# Designing a nanobody against methionine–tRNA ligase

A leucine sits at the heart of this site on methionine–tRNA ligase, the enzyme that attaches methionine to its tRNA. Around it lie prolines, charged side chains and accessible backbone, and our starting nanobody is modelled against this mixed surface. Every structure and binding effect here comes from computation, and none has been measured.

Target sequence: MEYVDFQTFSKIDLRVGKIIEAEDVPNSRKLIKVIVDLGPLGKRQILSGIKKWYRPEELVGKTVVVVANLKPKKMANLESQGMILMAEEKEGEKPVFIAPIEPVAPGSKIY

Starting nanobody: EVQLVESGGGLVQAGGSLRLSCVASGITLSTHWNAWYRQPPGNERDWVATILGDWTNYADSVKGRFTVSRDNAKNTLYLQMNSLEPEDTATYYCWDDKADIWGQGTLVTVSS

Residues are numbered sequentially along each chain, with no antibody numbering scheme. The leucine is the target's L41, on a strand next to the loop residue P40. The nanobody's W33, T50 and W95 all touch it. Binder framework residue Y37 hydrogen-bonds to the backbone of target G39 and P40, and binder W47 lies against target G42 and K43. In the binder's CDR3, D97 forms a salt bridge with target R15 but also sits near the like-charged target D13.

Each design is made from the best design so far and compared with it.

1. Consider D100N, which removes a negative charge from a CDR3 position that has no steady contact with the target. Does it raise, lower or preserve binding? Prediction: it preserves it. The asparagine makes no lasting contact either, so the charge here seems to matter little. The starting design stays.

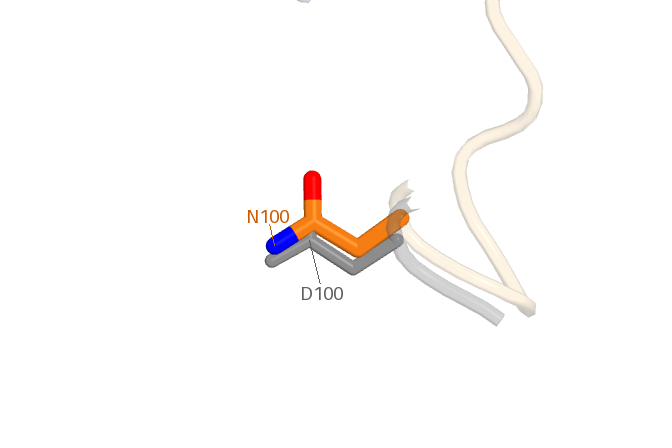
D100N, with no target residue near enough to draw; in all close-ups the old side chain is gray, the new one orange and the target blue. These views use one predicted model apiece and draw its polar contacts as dashes; the description keeps to bonds found in a majority of the models.

2. Binder T50, in CDR2, touches target L41 and hydrogen-bonds to its backbone. Should T50H be considered a gain-of-binding change? Prediction: no, it loses a great deal. The model cannot place this nanobody with confidence. A histidine ring is probably too bulky for the spot and poorly placed to replace the threonine's hydrogen bond.

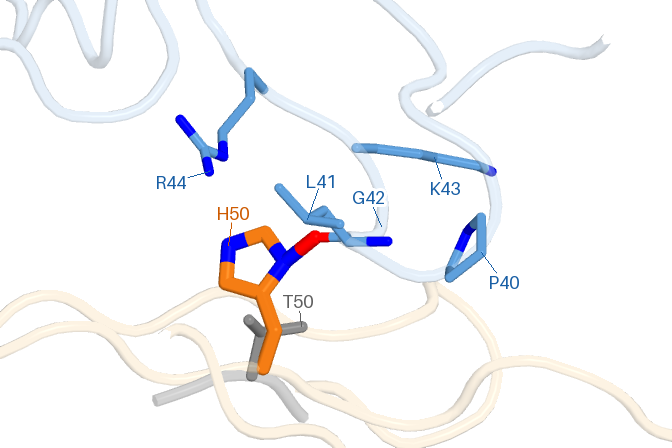
T50H beside the target stretch from P40 to R44.

3. T50F puts a nonpolar ring at the same contact with target L41. Does it leave binding unchanged? Prediction: no, binding falls sharply. Again no reliable binding arrangement emerges. Phenylalanine can suit a leucine neighbor, but here it adds bulk and removes the hydroxyl, and either could explain the loss. T50 stays.

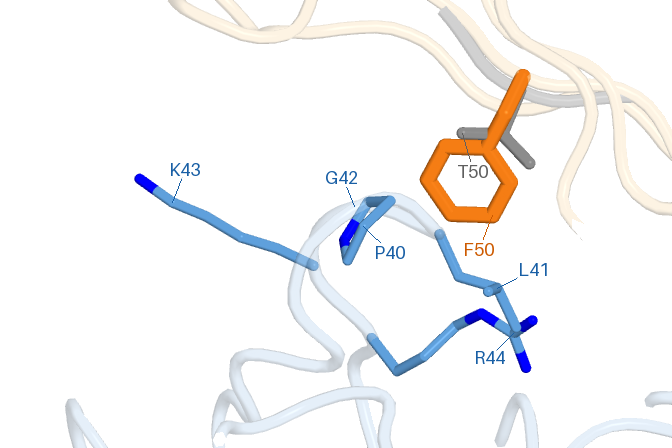
T50F, overlaid on the earlier design's pose, with target residues P40 to R44.

4. Consider W33Y, W55Y, N57L and W95F together. Binder W33, in CDR1, hydrogen-bonds to target D13 and touches L41, R44, A68 and N69. In CDR2, W55 rests against target R44, P72 and Q81, while N57 hydrogen-bonds to the backbone of target K43. W95, in CDR3, covers target P40 and L41. Does the set raise, lower or preserve binding? Prediction: it lowers it greatly. The model finds no convincing complex. Shrinking the rings and removing hydrogen-bonding groups may cost too much at once, but no single change can be blamed, and none is kept.

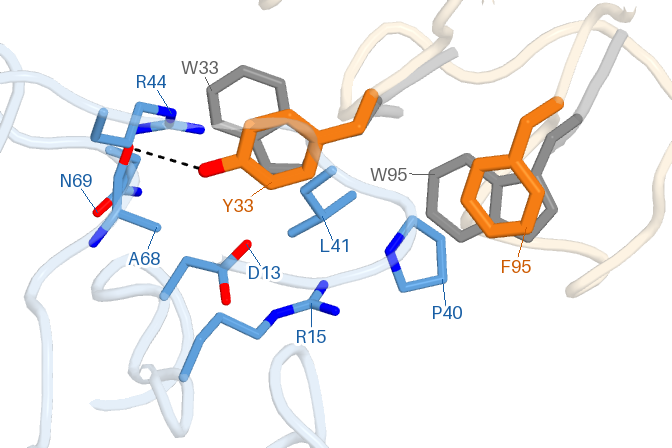
The W33Y and W95F changes, with target D13, R15, P40, L41, R44, A68 and N69.

5. W55R replaces the binder ring that meets target R44, P72 and Q81. Should it count as a gain of binding? Prediction: no, it is a large loss. The nanobody's placement becomes uncertain. A plausible cause is that arginine brings positive charge toward target R44 and K71, while giving P72 a poorer nonpolar partner. The change is dropped.

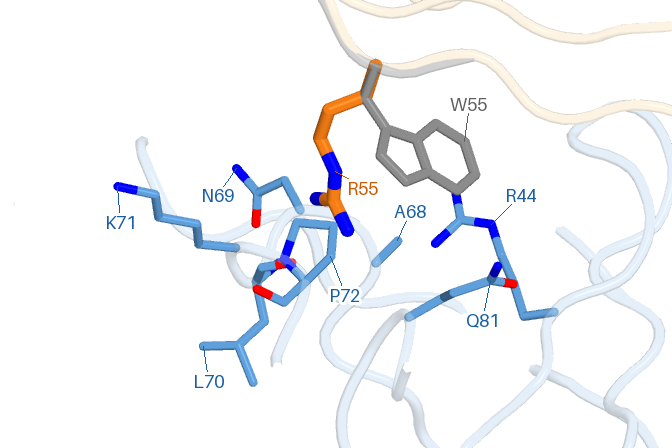
W55R, overlaid on the earlier design's pose, near target R44, A68 to P72, and Q81.

6. T31G removes a CDR1 side chain that has no steady contact with the target. Does it leave binding unchanged? Prediction: yes, essentially unchanged. Glycine makes no stable contact either, which suggests the interface does not rely on this side chain. The starting design remains the best so far.

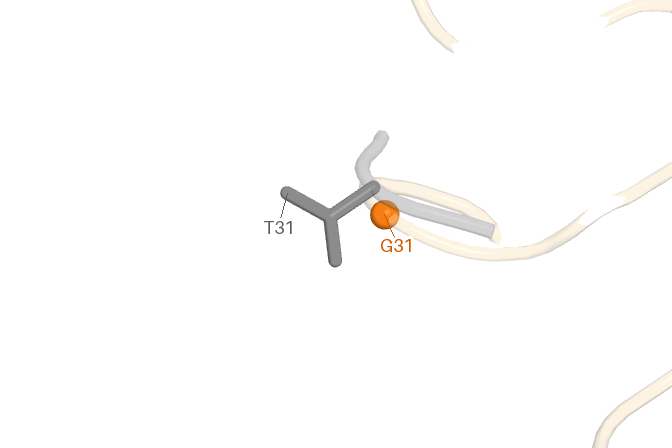
T31G, with no target residue close enough to show.

7. Consider W33F alone, at the binder position that hydrogen-bonds to target D13 and touches L41, R44, A68 and N69. Does it raise, lower or preserve binding? Prediction: it lowers it severely. No trustworthy pose is found. Phenylalanine lacks both the reach of tryptophan and its ring NH, so being aromatic appears insufficient here. W33 stays.

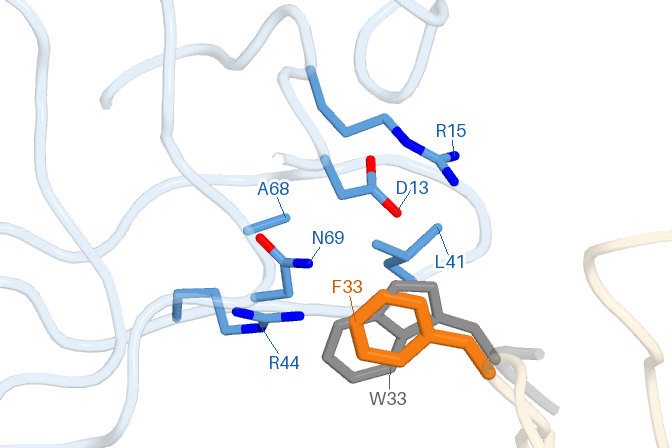
W33F among target D13, R15, L41, R44, A68 and N69.

8. W55F and W95Y shrink two binder tryptophans, the first against target R44, P72 and Q81 and the second against P40 and L41. Should the pair be considered a gain of binding? Prediction: yes, it gains binding. F55 keeps the same partners, while Y95 holds on to P40 and lets go of L41. Binder D97 now touches L41 and no longer sits close to target D13. Relief of that repulsion may help, though we cannot tell which change deserves the credit. Both are carried forward.

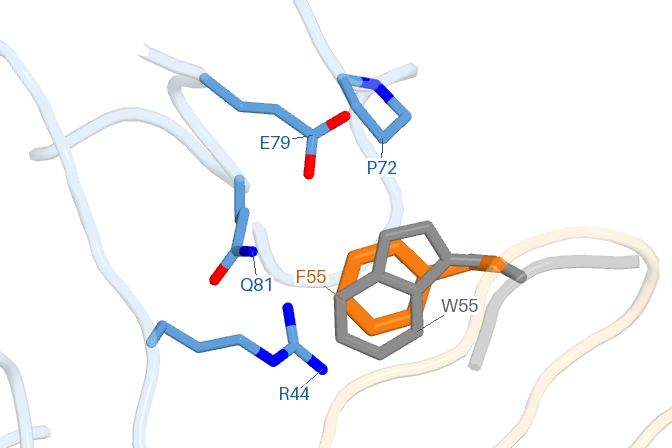
W55F with target R44, P72, E79 and Q81.

9. In the best design so far, binder N57 hydrogen-bonds to target Q81 and the backbone of K43. Does N57F leave binding unchanged? Prediction: no, binding goes up. The hydrogen bonds are gone, but the new ring lies against target R44, P72 and Q81. Binder F55 gives up R44 and Q81 and picks up target N69 and K71. The two rings seem to cover this surface well enough to outweigh the lost polar contacts. F57 is kept.

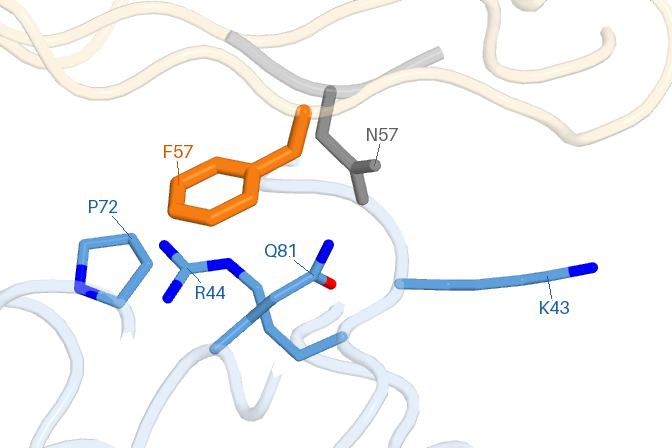
N57F with target K43, R44, P72 and Q81.

10. Consider Y95L, which replaces the binder ring resting on target P40. Does it raise, lower or preserve binding? Prediction: it lowers it by a wide margin. Leucine only grazes P40. Binder W33 picks up P40 but loses its hydrogen bond to target D13 and its contacts with A68 and N69, while binder L52 now meets N69. A ring at 95 probably both covers the proline and helps keep W33 in place. Y95 stays.

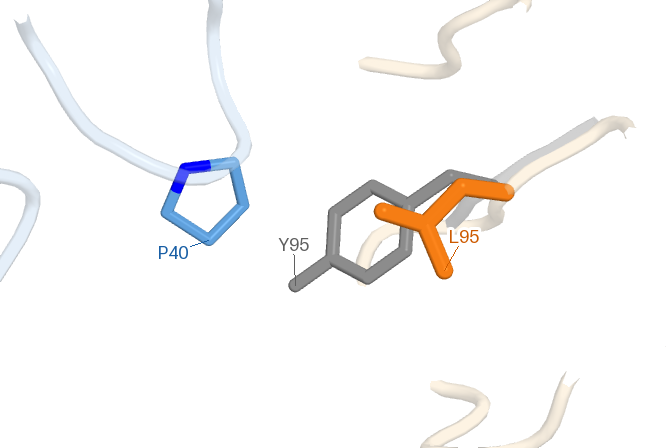
Y95L next to target P40.

11. F57L changes the binder side chain lying against target R44, P72 and Q81. Is it a gain-of-binding change? Prediction: no, it loses heavily. Leucine still touches R44 and Q81 but no longer reaches P72. Aromatic faces often sit well against proline, so this position likely needs the ring's shape and reach as well as its hydrophobicity. F57 stays.

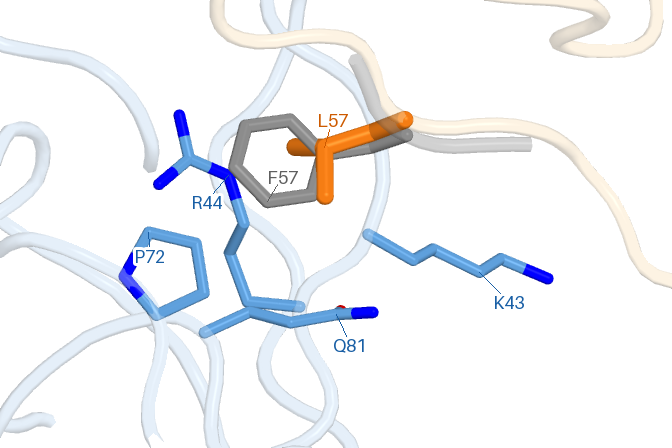
F57L with target K43, R44, P72 and Q81.

12. Binder F55 now touches target N69, K71 and P72. Does F55V leave binding unchanged? Prediction: yes, it is about the same. Valine keeps only P72, and binder W33 loses touch with target A68. The contacts do not explain why this costs so little, though with F57 present a small nonpolar group may be enough at 55. With no clear gain, F55 is retained.

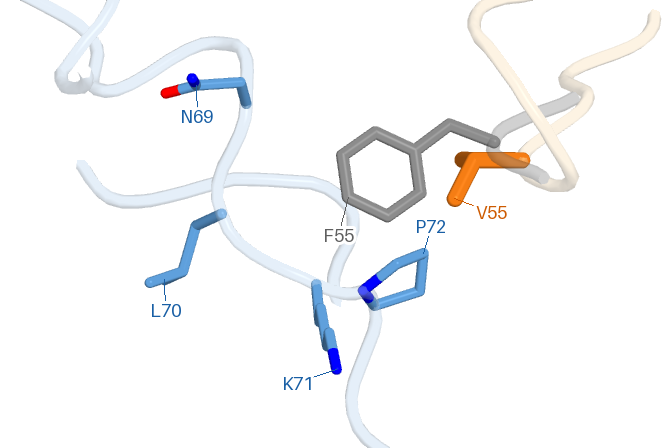
F55V beside the target loop from N69 to P72.

13. Consider W33V, which removes the binder ring that hydrogen-bonds to target D13 and touches L41, R44, A68 and N69. Does it raise, lower or preserve binding? Prediction: it lowers it sharply. Valine reaches only L41. Binder T50 also loses its nonpolar contact with L41, and binder L52 takes over target N69 from F55. As with W33F, the likely problem is the loss of tryptophan's breadth and hydrogen bond. W33 stays.

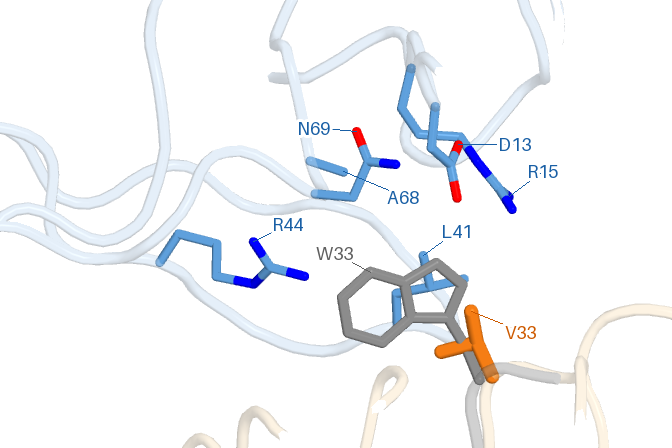
W33V among target D13, R15, L41, R44, A68 and N69.

14. T50M puts a flexible chain where the binder's threonine touches target L41 and bonds to its backbone. Should it be considered a gain of binding? Prediction: no, it is a major loss. The model cannot settle on a dependable complex. Histidine, phenylalanine and methionine are all larger than threonine and all lack its hydroxyl, so size, hydrogen bonding or both could be responsible. T50 stays.

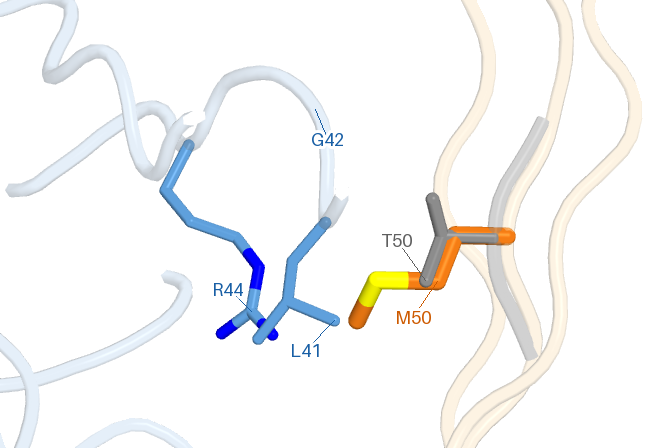
T50M, overlaid on the earlier design's pose, with target L41, G42 and R44.

15. Binder L52, in CDR2, has no steady target contact in the best design so far. Does L52K leave binding unchanged? Prediction: no, binding goes up. The lysine forms a salt bridge with target D13. Its long, positively charged side chain probably helps by reaching an acid that leucine could not use. K52 is carried forward.

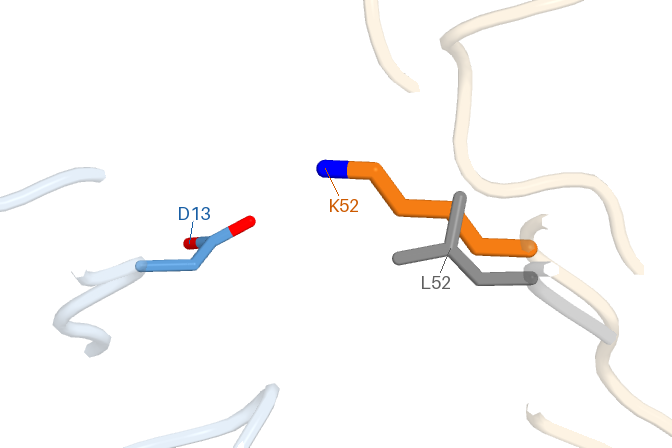
L52K with target D13.

16. Consider T28S, T31G and N34Q in CDR1, together with A99G in CDR3. None of the old residues has a steady contact with the target. Does the set raise, lower or preserve binding? Prediction: it raises it. The new residues make no lasting contacts either, so the interface offers no direct explanation. A shift in loop shape or flexibility is possible. T31G alone was neutral in the starting design, and no single change can be credited here. All four are kept.

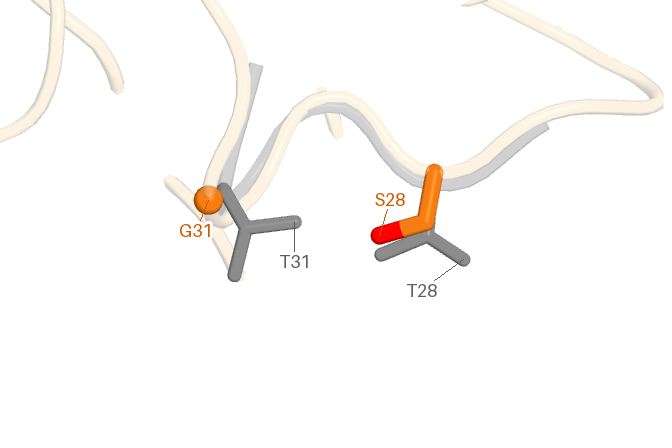
T28S and T31G, with no target residue within drawing range.

Design 16 is the best overall. It carries T28S, T31G, N34Q, L52K, W55F, N57F, W95Y and A99G, has a confidently modelled interface, and is predicted to bind far better than the start.

Final nanobody: EVQLVESGGGLVQAGGSLRLSCVASGISLSGHWQAWYRQPPGNERDWVATIKGDFTFYADSVKGRFTVSRDNAKNTLYLQMNSLEPEDTATYYCYDDKGDIWGQGTLVTVSS

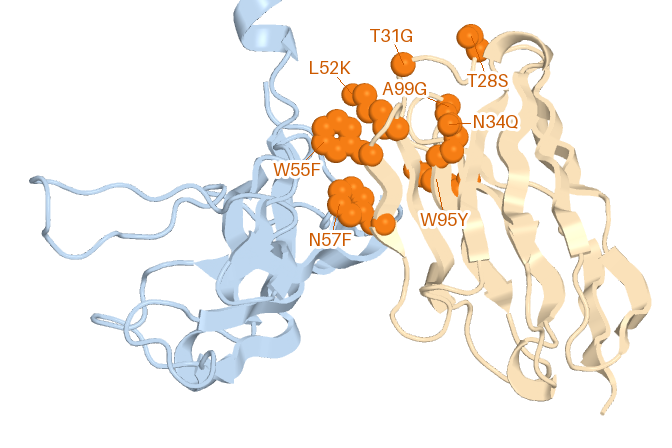
The final complex, with the target in pale blue, the binder in pale orange and the side chains that differ from the start as orange spheres.

So what does this target want from a binder? Around target L41, the predictions favor tryptophan at binder position 33, where it also hydrogen-bonds to target D13, and a small threonine at 50, bonded to the L41 backbone. They favor aromatic rings against the target's prolines, with binder Y95 on P40 and binder F57 across P72, R44 and Q81. Binder position 55 is more forgiving: once F57 is present, phenylalanine and valine do about equally well.

Complementary charge is also favored, with binder K52 paired to target D13. Binder D97 keeps its salt bridge to target R15, and framework residues Y37 and W47 still hold the target stretch from G39 to K43, though these three were never varied.

The predictions argue against shrinking binder W33, enlarging T50, swapping the ring at 57 or 95 for leucine, or placing arginine at 55 beside the target's own positive charges.